# Side chains at the interface of a minibinder and GreA

A tyrosine on a beta strand offered its broad aromatic ring to the binder, with a second tyrosine close by and proline-bearing loops around them. This site belonged to the target, the bacterial transcription elongation factor GreA, and the binder was a helical miniprotein of 92 residues. All structures and binding outcomes described here were computed, and none was measured.

Target sequence: MSEIYLTREGRKKLIKELNELQKRKPLIQDEIASAREHGDLRENAEYCAAKETLANLIRRIMELTSKIACAKIIEEQNIDSDKVFIGVTVTIKDEYGADYQYAIVDLEEADPVANRISIQSPLAQGLLGHTAGETVAVELPAGKTKFKILKISRYQGN

Starting binder sequence: MTMHQRFREAFEKELAELEALAARPGVTEAELKAQYAKIMRLLLALPFQDNDFGPAAESYTPEDREIGRQIKARHEEAMAILKEARRRLAAQ

Predicted complex (target, then binder):
């Protein structure tokens, strides 16, 4: 099981989401059971959609349960800010001279509008393990792009 | 409003600004690059989903996943706008 890092608030939000999903599960199960009583299930688009929704919900419940149980709390960790890793804020410069600043967090806490990127994103993966002063090439959906790492600091949260 | 909806609105605003700049007589390379950098800031932060079925950054709804696909297509549109504007500047 890979190590998972969440902020204290991020973990609380996942617990809230898990509780909401657990309340929704029996409602969907009842909907499926009702559809079975009423006819040809192969042609019932509502029944098929409900089964797909239930499968996705169960998968999400399993993911949340595991993350909540295993996550390390970033605020409690001694995160080394000399290298790009989860729990840091990185400042980078592209080939055109534009600067960008991002916090690197778990996917559950990513928010592009708030400049929080997932550790799993192509940008974060390309930067991972590198230090300030390095120039790295990152494969992005729009093409290969180079970034110079200007600064790395510990993520302070909002 | 969901995180994807906030991202879509922010991206649409910046794309519209790039379109307006690209159409403006006398636009400079510096102006185009600055506006494109605002678009890139949002796009570089977009999570990508290889075989991921339920990321927390994205809503669980099919609508939210469709918004993500549409944003990727609009990035390709932004690149085309920039490429055409730069072509016109080089031909001056």
């Amino acid at each position: 099981m890979s190590e998972i890092y969440l902020t204290r608030e991020g973990r609380k939000k996942l617990i809230k989401e898990l509780n909401e999903l657990q309340k929704r599960k029996p409602l969907i199960q009842d909907e499926i059971a009702s559809a079975r009583e009423h006819g040809d299930l192969r042609e019932n688009a509502e029944y098929c959609a409900a089964k797909e929704t239930l499968a996705n919900l169960i998968r999400r419940i399993m993911e949340l349960t595991s993350k909540i149980a295993c996550a390390k709390i970033i605020e409690e960790q001694n995160i080394d800010s000399d290298k790009v890793f989860i729990g840091v804020t990185v400042t980078i410069k592209d080939e055109y001279g534009a600067d960008y600043q991002y916090a690197i967090v778990d996917l559950e806490e990513a928010d592009p509008v708030a400049n929080r990127i997932s550790i799993q994103s192509p940008l974060a993966q390309g930067l991972l393990g590198h230090t300030a002063g390095e120039t790295v090439a990152v494969e992005l959906p729009a093409g290969k792009t180079k970034f110079k790492i200007l600064k790395i600091s510990r993520y302070q949260g909002n | 409003m969901t995180m994807h909806q906030r991202f879509r609105e922010a991206f649409e605003k910046e794309l519209a600004e790039l379109e307006a700049l690209a159409a403006r007589p006398g636009v400079t390379e510096a102006e185009l690059k600055a506006q494109y950098a605002k678009i890139m800031r949002l796009l570089l932060a977009l999570p990508f989903q290889d075989n991921d079925f339920g990321p927390a950054a994205e809503s669980y709804t099919p609508e939210d996943r469709e918004i993500g696909r549409q944003i990727k297509a609009r990035h390709e549109e932004a690149m085309a706008i920039l490429k055409e504007a730069r072509r016109r500047l080089a031909a001056q």

The two tyrosines were target Y100 and Y102, and binder helix 2 lay across them. Helix 1 met the target loop containing D111 and P112, while helix 3 reached target A142. Each variant was compared with the baseline, meaning the best design up to that point.

## 1. R41P

With R41P in helix 2, predicted binding was far weaker, and the edit was dropped. The arginine had rested against target Y100 and made a backbone hydrogen bond with target Y102 and another hydrogen bond with target N115. The proline variant could not be placed reliably on the target. Proline lacks arginine's reach and hydrogen-bond donors and also distorts helices, so either effect could have been responsible.

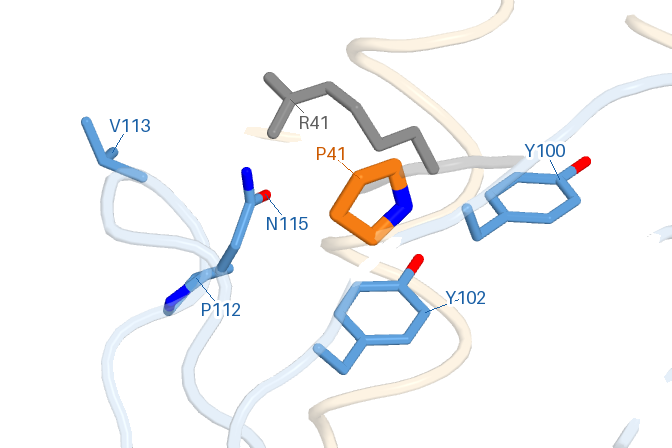
R41P, with the old side chain in gray, the new one in orange and target Y100, Y102, P112, V113 and N115 in blue. Only one of the repeated predictions is pictured each time, with dashes for its possible hydrogen bonds; the text follows the consensus of the predictions, so the two can differ.

## 2. K33R/A45M

The helix 2 pair K33R/A45M was predicted to destabilize the complex severely, so the starting design remained the baseline. Binder K33 had only grazed target Y96, whereas A45 had nestled against target Y102 and P112. No dependable bound structure emerged. Methionine may have been too long for a space that suited a methyl group, although this variant alone could not separate the two edits.

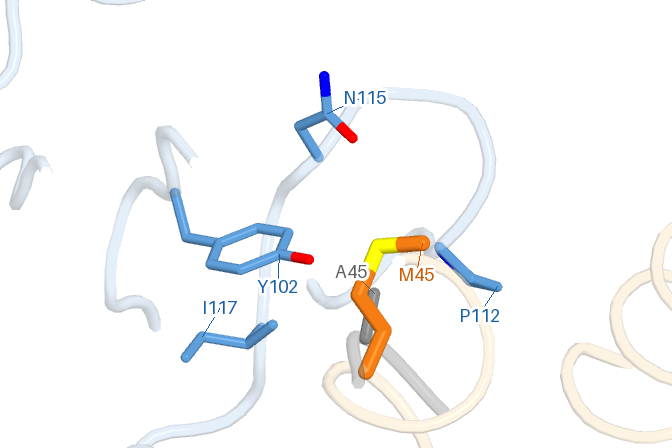
A45M beside target Y102, P112, N115 and I117.

## 3. K33R

On its own, K33R was expected to help, and it entered the baseline. Like the lysine, the arginine made only marginal contact with target Y96, so local contacts did not explain the gain. Farther away, binder Q49 settled against target P141. The result also pointed to A45M as the damaging edit in variant 2.

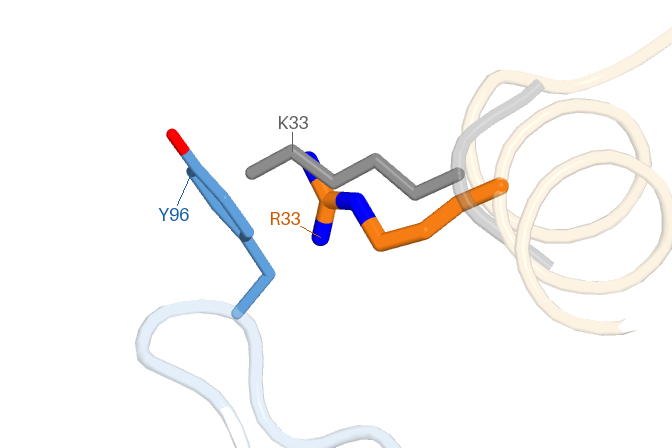
K33R near target Y96.

## 4. L44I

L44I in helix 2 was predicted to diminish binding, and leucine was retained. It had lain against target Y100, L140 and F147. Isoleucine kept Y100 and F147 and added target Y102 and L123, but lost L140, while binder Q49 left target P141. Both side chains are hydrophobic and equal in size, which suggested that shape mattered: branching next to the backbone may have fitted this patch less well.

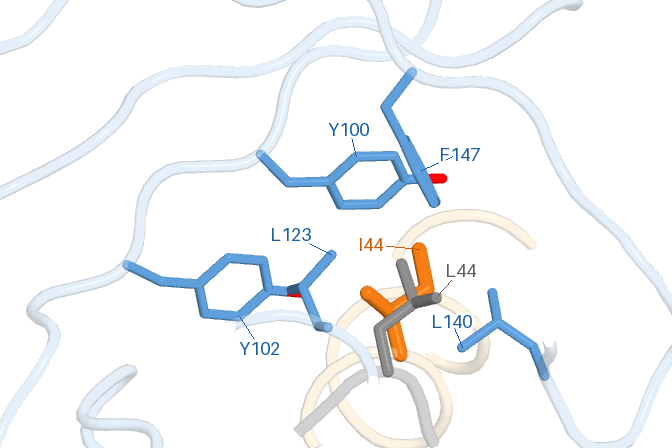
L44I among target Y100, Y102, L123, L140 and F147.

## 5. F48P

F48P, in the loop after helix 2, left predicted binding about the same, and the baseline stood. Phenylalanine had just brushed target P122, whereas proline sat against target L107, S118 and Q120. Binder P47 also gained contact with target P112, but binder Q49 lost target P122 and P141. The loop appeared to have traded one set of contacts for another of similar worth.

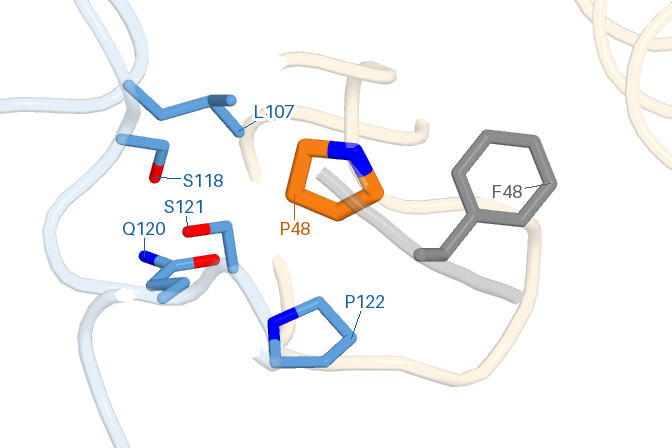
F48P with target L107, S118, Q120, S121 and P122.

## 6. L42H

The helix 2 edit L42H was expected to hurt binding badly and was discarded. Leucine had made a nonpolar contact with target V113, and with histidine the binder's position became uncertain. A flat, polar ring was probably a poor partner for valine, which offers no side-chain hydrogen bond to make up for displaced water.

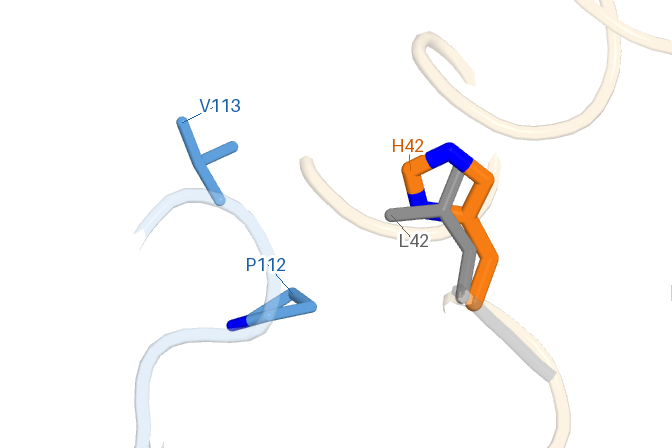
L42H next to target P112 and V113.

## 7. Y36R/A57P

Together, Y36R/A57P were predicted to boost binding, and both were carried forward. Neither original residue had kept a consistent contact with the target. Now R36, on helix 2, formed a salt bridge with target D94 and leaned on target Y96, while P57, in the loop, met target L107. Binder F53 also came to rest on target E139, L140 and P141.

Arginine can pair its charged tip with a carboxylate while lying along an aromatic ring, and proline can stiffen a loop while supplying nonpolar surface. Both effects were plausible, but neither edit was tested alone.

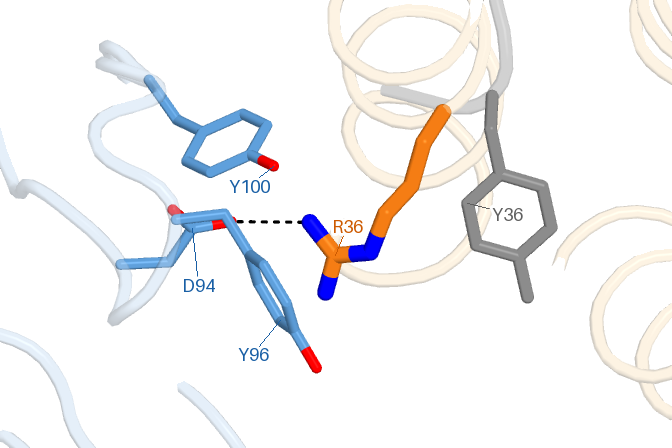
Y36R with target D94, Y96 and Y100.

## 8. T2S

Predicted binding was essentially unchanged by T2S, which was not adopted. Neither threonine nor serine held any lasting contact with the target from this spot at the binder's N-terminus, so removing a methyl group presumably altered little at the interface.

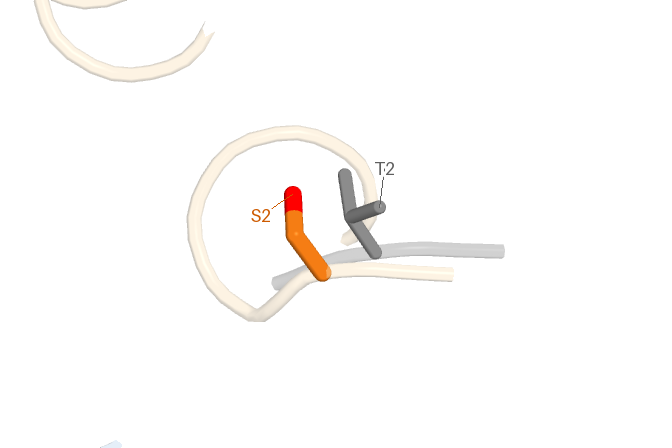
T2S, with no target residue near enough to be drawn.

## 9. A45F/N51D

For A45F/N51D, predicted binding was much weaker, and neither edit was kept. Binder A45 had fitted against target Y102 and P112, while loop residue N51 had lightly touched target P141. The variant gave no trustworthy arrangement of the two proteins. As with methionine in variant 2, crowding at position 45 was a likely cause, though the new negative charge at position 51 could have contributed.

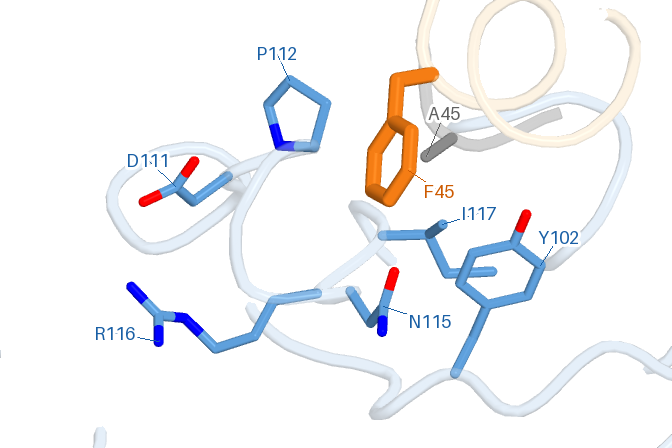
A45F amid target Y102, D111, P112, N115, R116 and I117.

## 10. R33L

R33L was expected neither to help nor to hurt, so arginine stayed. Leucine made fuller contact with target Y96 than arginine had, to no evident advantage. Since an uncharged side chain served about equally well, positive charge seemed unnecessary at this helix 2 position.

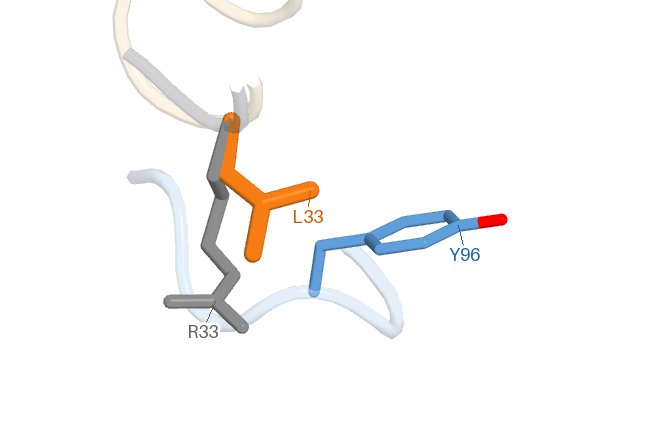
R33L beside target Y96.

## 11. F48H

With the loop edit F48H, predicted binding held roughly level, and the baseline did not change. By this stage phenylalanine lay against target Q120, S121 and P122, whereas histidine only skimmed target L107 and Q120. The phenyl ring's contacts therefore seemed to have been worth little.

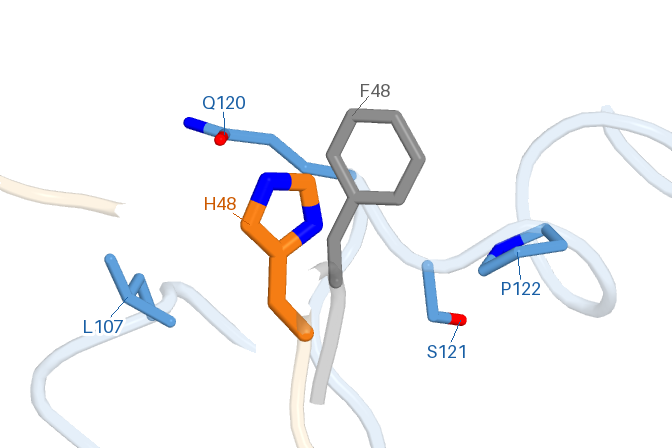
F48H near target L107, Q120, S121 and P122.

## 12. F48P

Tried again on the baseline containing Y36R/A57P, F48P was predicted to stabilize the complex and was adopted. Proline gave up phenylalanine's contacts with target S121 and P122, kept Q120, and added L107 and S118. Elsewhere, binder M40 reached target L140, binder L44 reached target L123, and binder F53 moved from target E139, L140 and P141 to Q125.

The proline had the same partners as in variant 5, where it made no difference, so the benefit apparently depended on its surroundings. One possibility was that P48 and P57, both touching target L107, shaped the binder loop together.

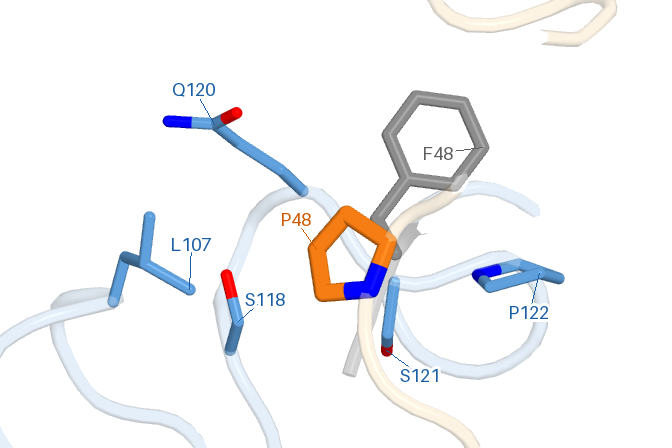
F48P alongside target L107, S118, Q120, S121 and P122.

## 13. M40Q

M40Q in helix 2 had no clear effect on predicted binding and was set aside. Methionine had touched target Y100 and L140, and glutamine kept only Y100. Binder I71, K72 and H75 all drew away from target P141, while binder R41 and P47 gained packing against target N115 and P112, respectively. These shifts may have balanced out, with glutamine long enough to cover the tyrosine in methionine's place.

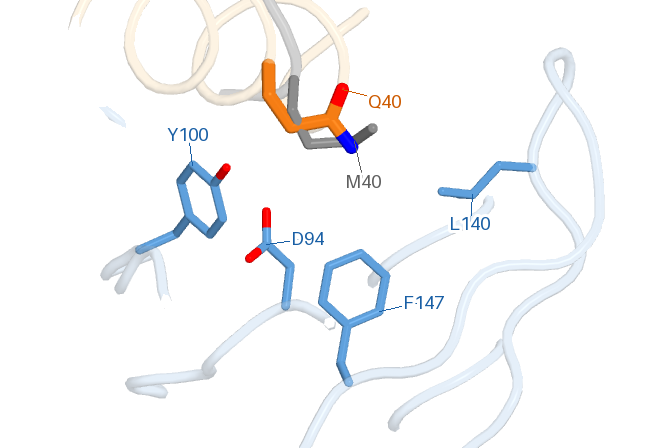
M40Q with target D94, Y100, L140 and F147.

## 14. F7P/E58Q

The combination F7P/E58Q was predicted to diminish binding and was rejected. In helix 1, proline still met target P112 as phenylalanine had, but binder M3 lost target A110 and P112. In the loop, E58 had formed a salt bridge with target R59, which neutral glutamine scarcely contacted. Binder M40 also lost target L140, although binder R6 gained target V113, and binder R41 and A45 gained packing on target Y102. A disturbed first helix, the missing charge pair or both could have accounted for the decline.

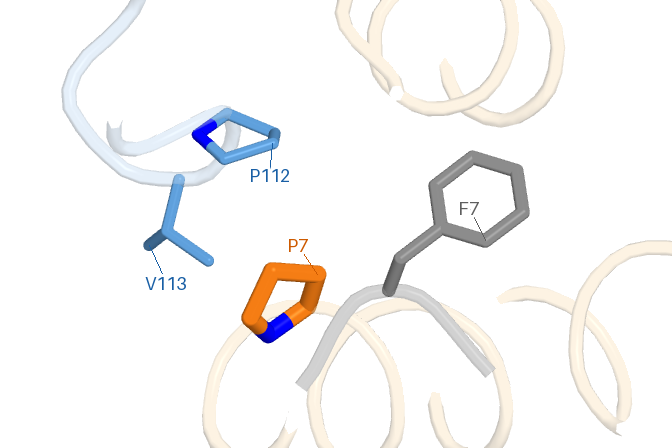
F7P beside target P112 and V113.

## 15. E76L

After E76L in helix 3, predicted binding was much as before, and glutamate was retained. Both side chains sat at the fringe of the interface, hardly reaching target A142, so leucine probably had little surface to bury. Other contacts shifted in both directions: binder M3 gained target D111, for example, while the salt bridge from binder E58 to target R59 disappeared.

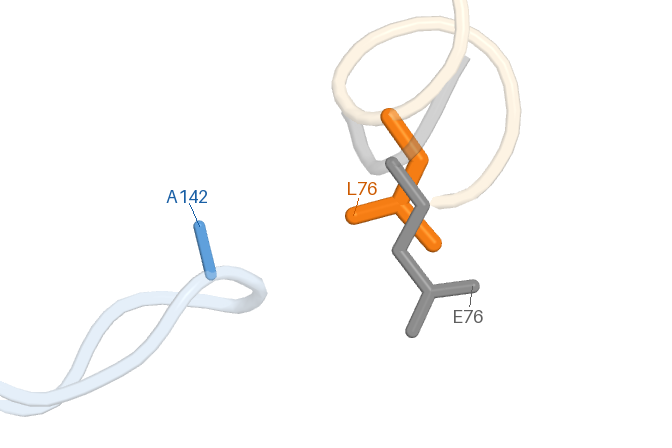
E76L near target A142.

## 16. L43Y/K72I

With L43Y/K72I, predicted binding was stronger, and both edits were kept. On helix 2, L43 had made only glancing contact with target L140 and P141. Tyrosine lay against L140 and hydrogen-bonded to the backbone of target A142. On helix 3, isoleucine rested on target P141, as lysine had. Binder M3, R41 and P47 gained packing contacts, while binder M40 and L44 lost target L140, and L44 also lost target L123.

Tyrosine's ring and hydroxyl plausibly suited a loop offering both nonpolar side chains and accessible backbone, and isoleucine may have been a better nonpolar partner for proline. The gain could not be assigned to either edit alone.

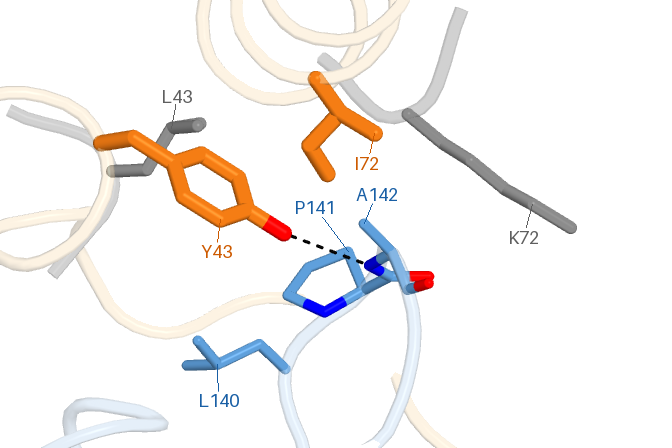
L43Y/K72I with target L140, P141 and A142.

## What the predictions favored at this site

Variant 16 was the best design overall. It carried K33R/Y36R/L43Y/F48P/A57P/K72I, its interface was modelled with confidence, and its predicted binding was far stronger than that of the starting design.

Final binder sequence: MTMHQRFREAFEKELAELEALAARPGVTEAELRAQRAKIMRLYLALPPQDNDFGPAPESYTPEDREIGRQIIARHEEAMAILKEARRRLAAQ

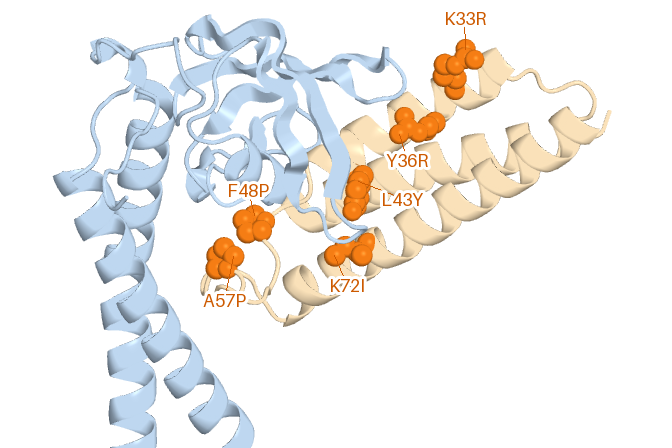
The whole final complex, with the target in pale blue, the binder in pale orange and side chains that differ from the start as orange spheres.

The predictions favored a closely fitted helix 2 over target Y100, Y102 and the neighboring loop. On the binder, this meant a hydrogen-bonding arginine at 41, leucines at 42 and 44, and a small alanine at 45. Position 40 accepted methionine or glutamine, and position 33 accepted arginine or leucine.

Around that core, the favored design placed binder R36 against target D94 and Y96, and binder Y43 and I72 against the target loop from L140 to A142. Prolines at binder positions 48 and 57 met target L107. Support for R36, P57, Y43 and I72 came only from paired edits, and P48 was expected to help only once R36 and P57 were present. On helix 1, nonpolar M3 and F7 covered target P112, while R6 paired with target D111.

The predictions argued most strongly against proline at binder position 41, histidine at 42 and, by inference from paired edits, bulky side chains at 45. They also disfavored isoleucine at 44 and the combination F7P/E58Q.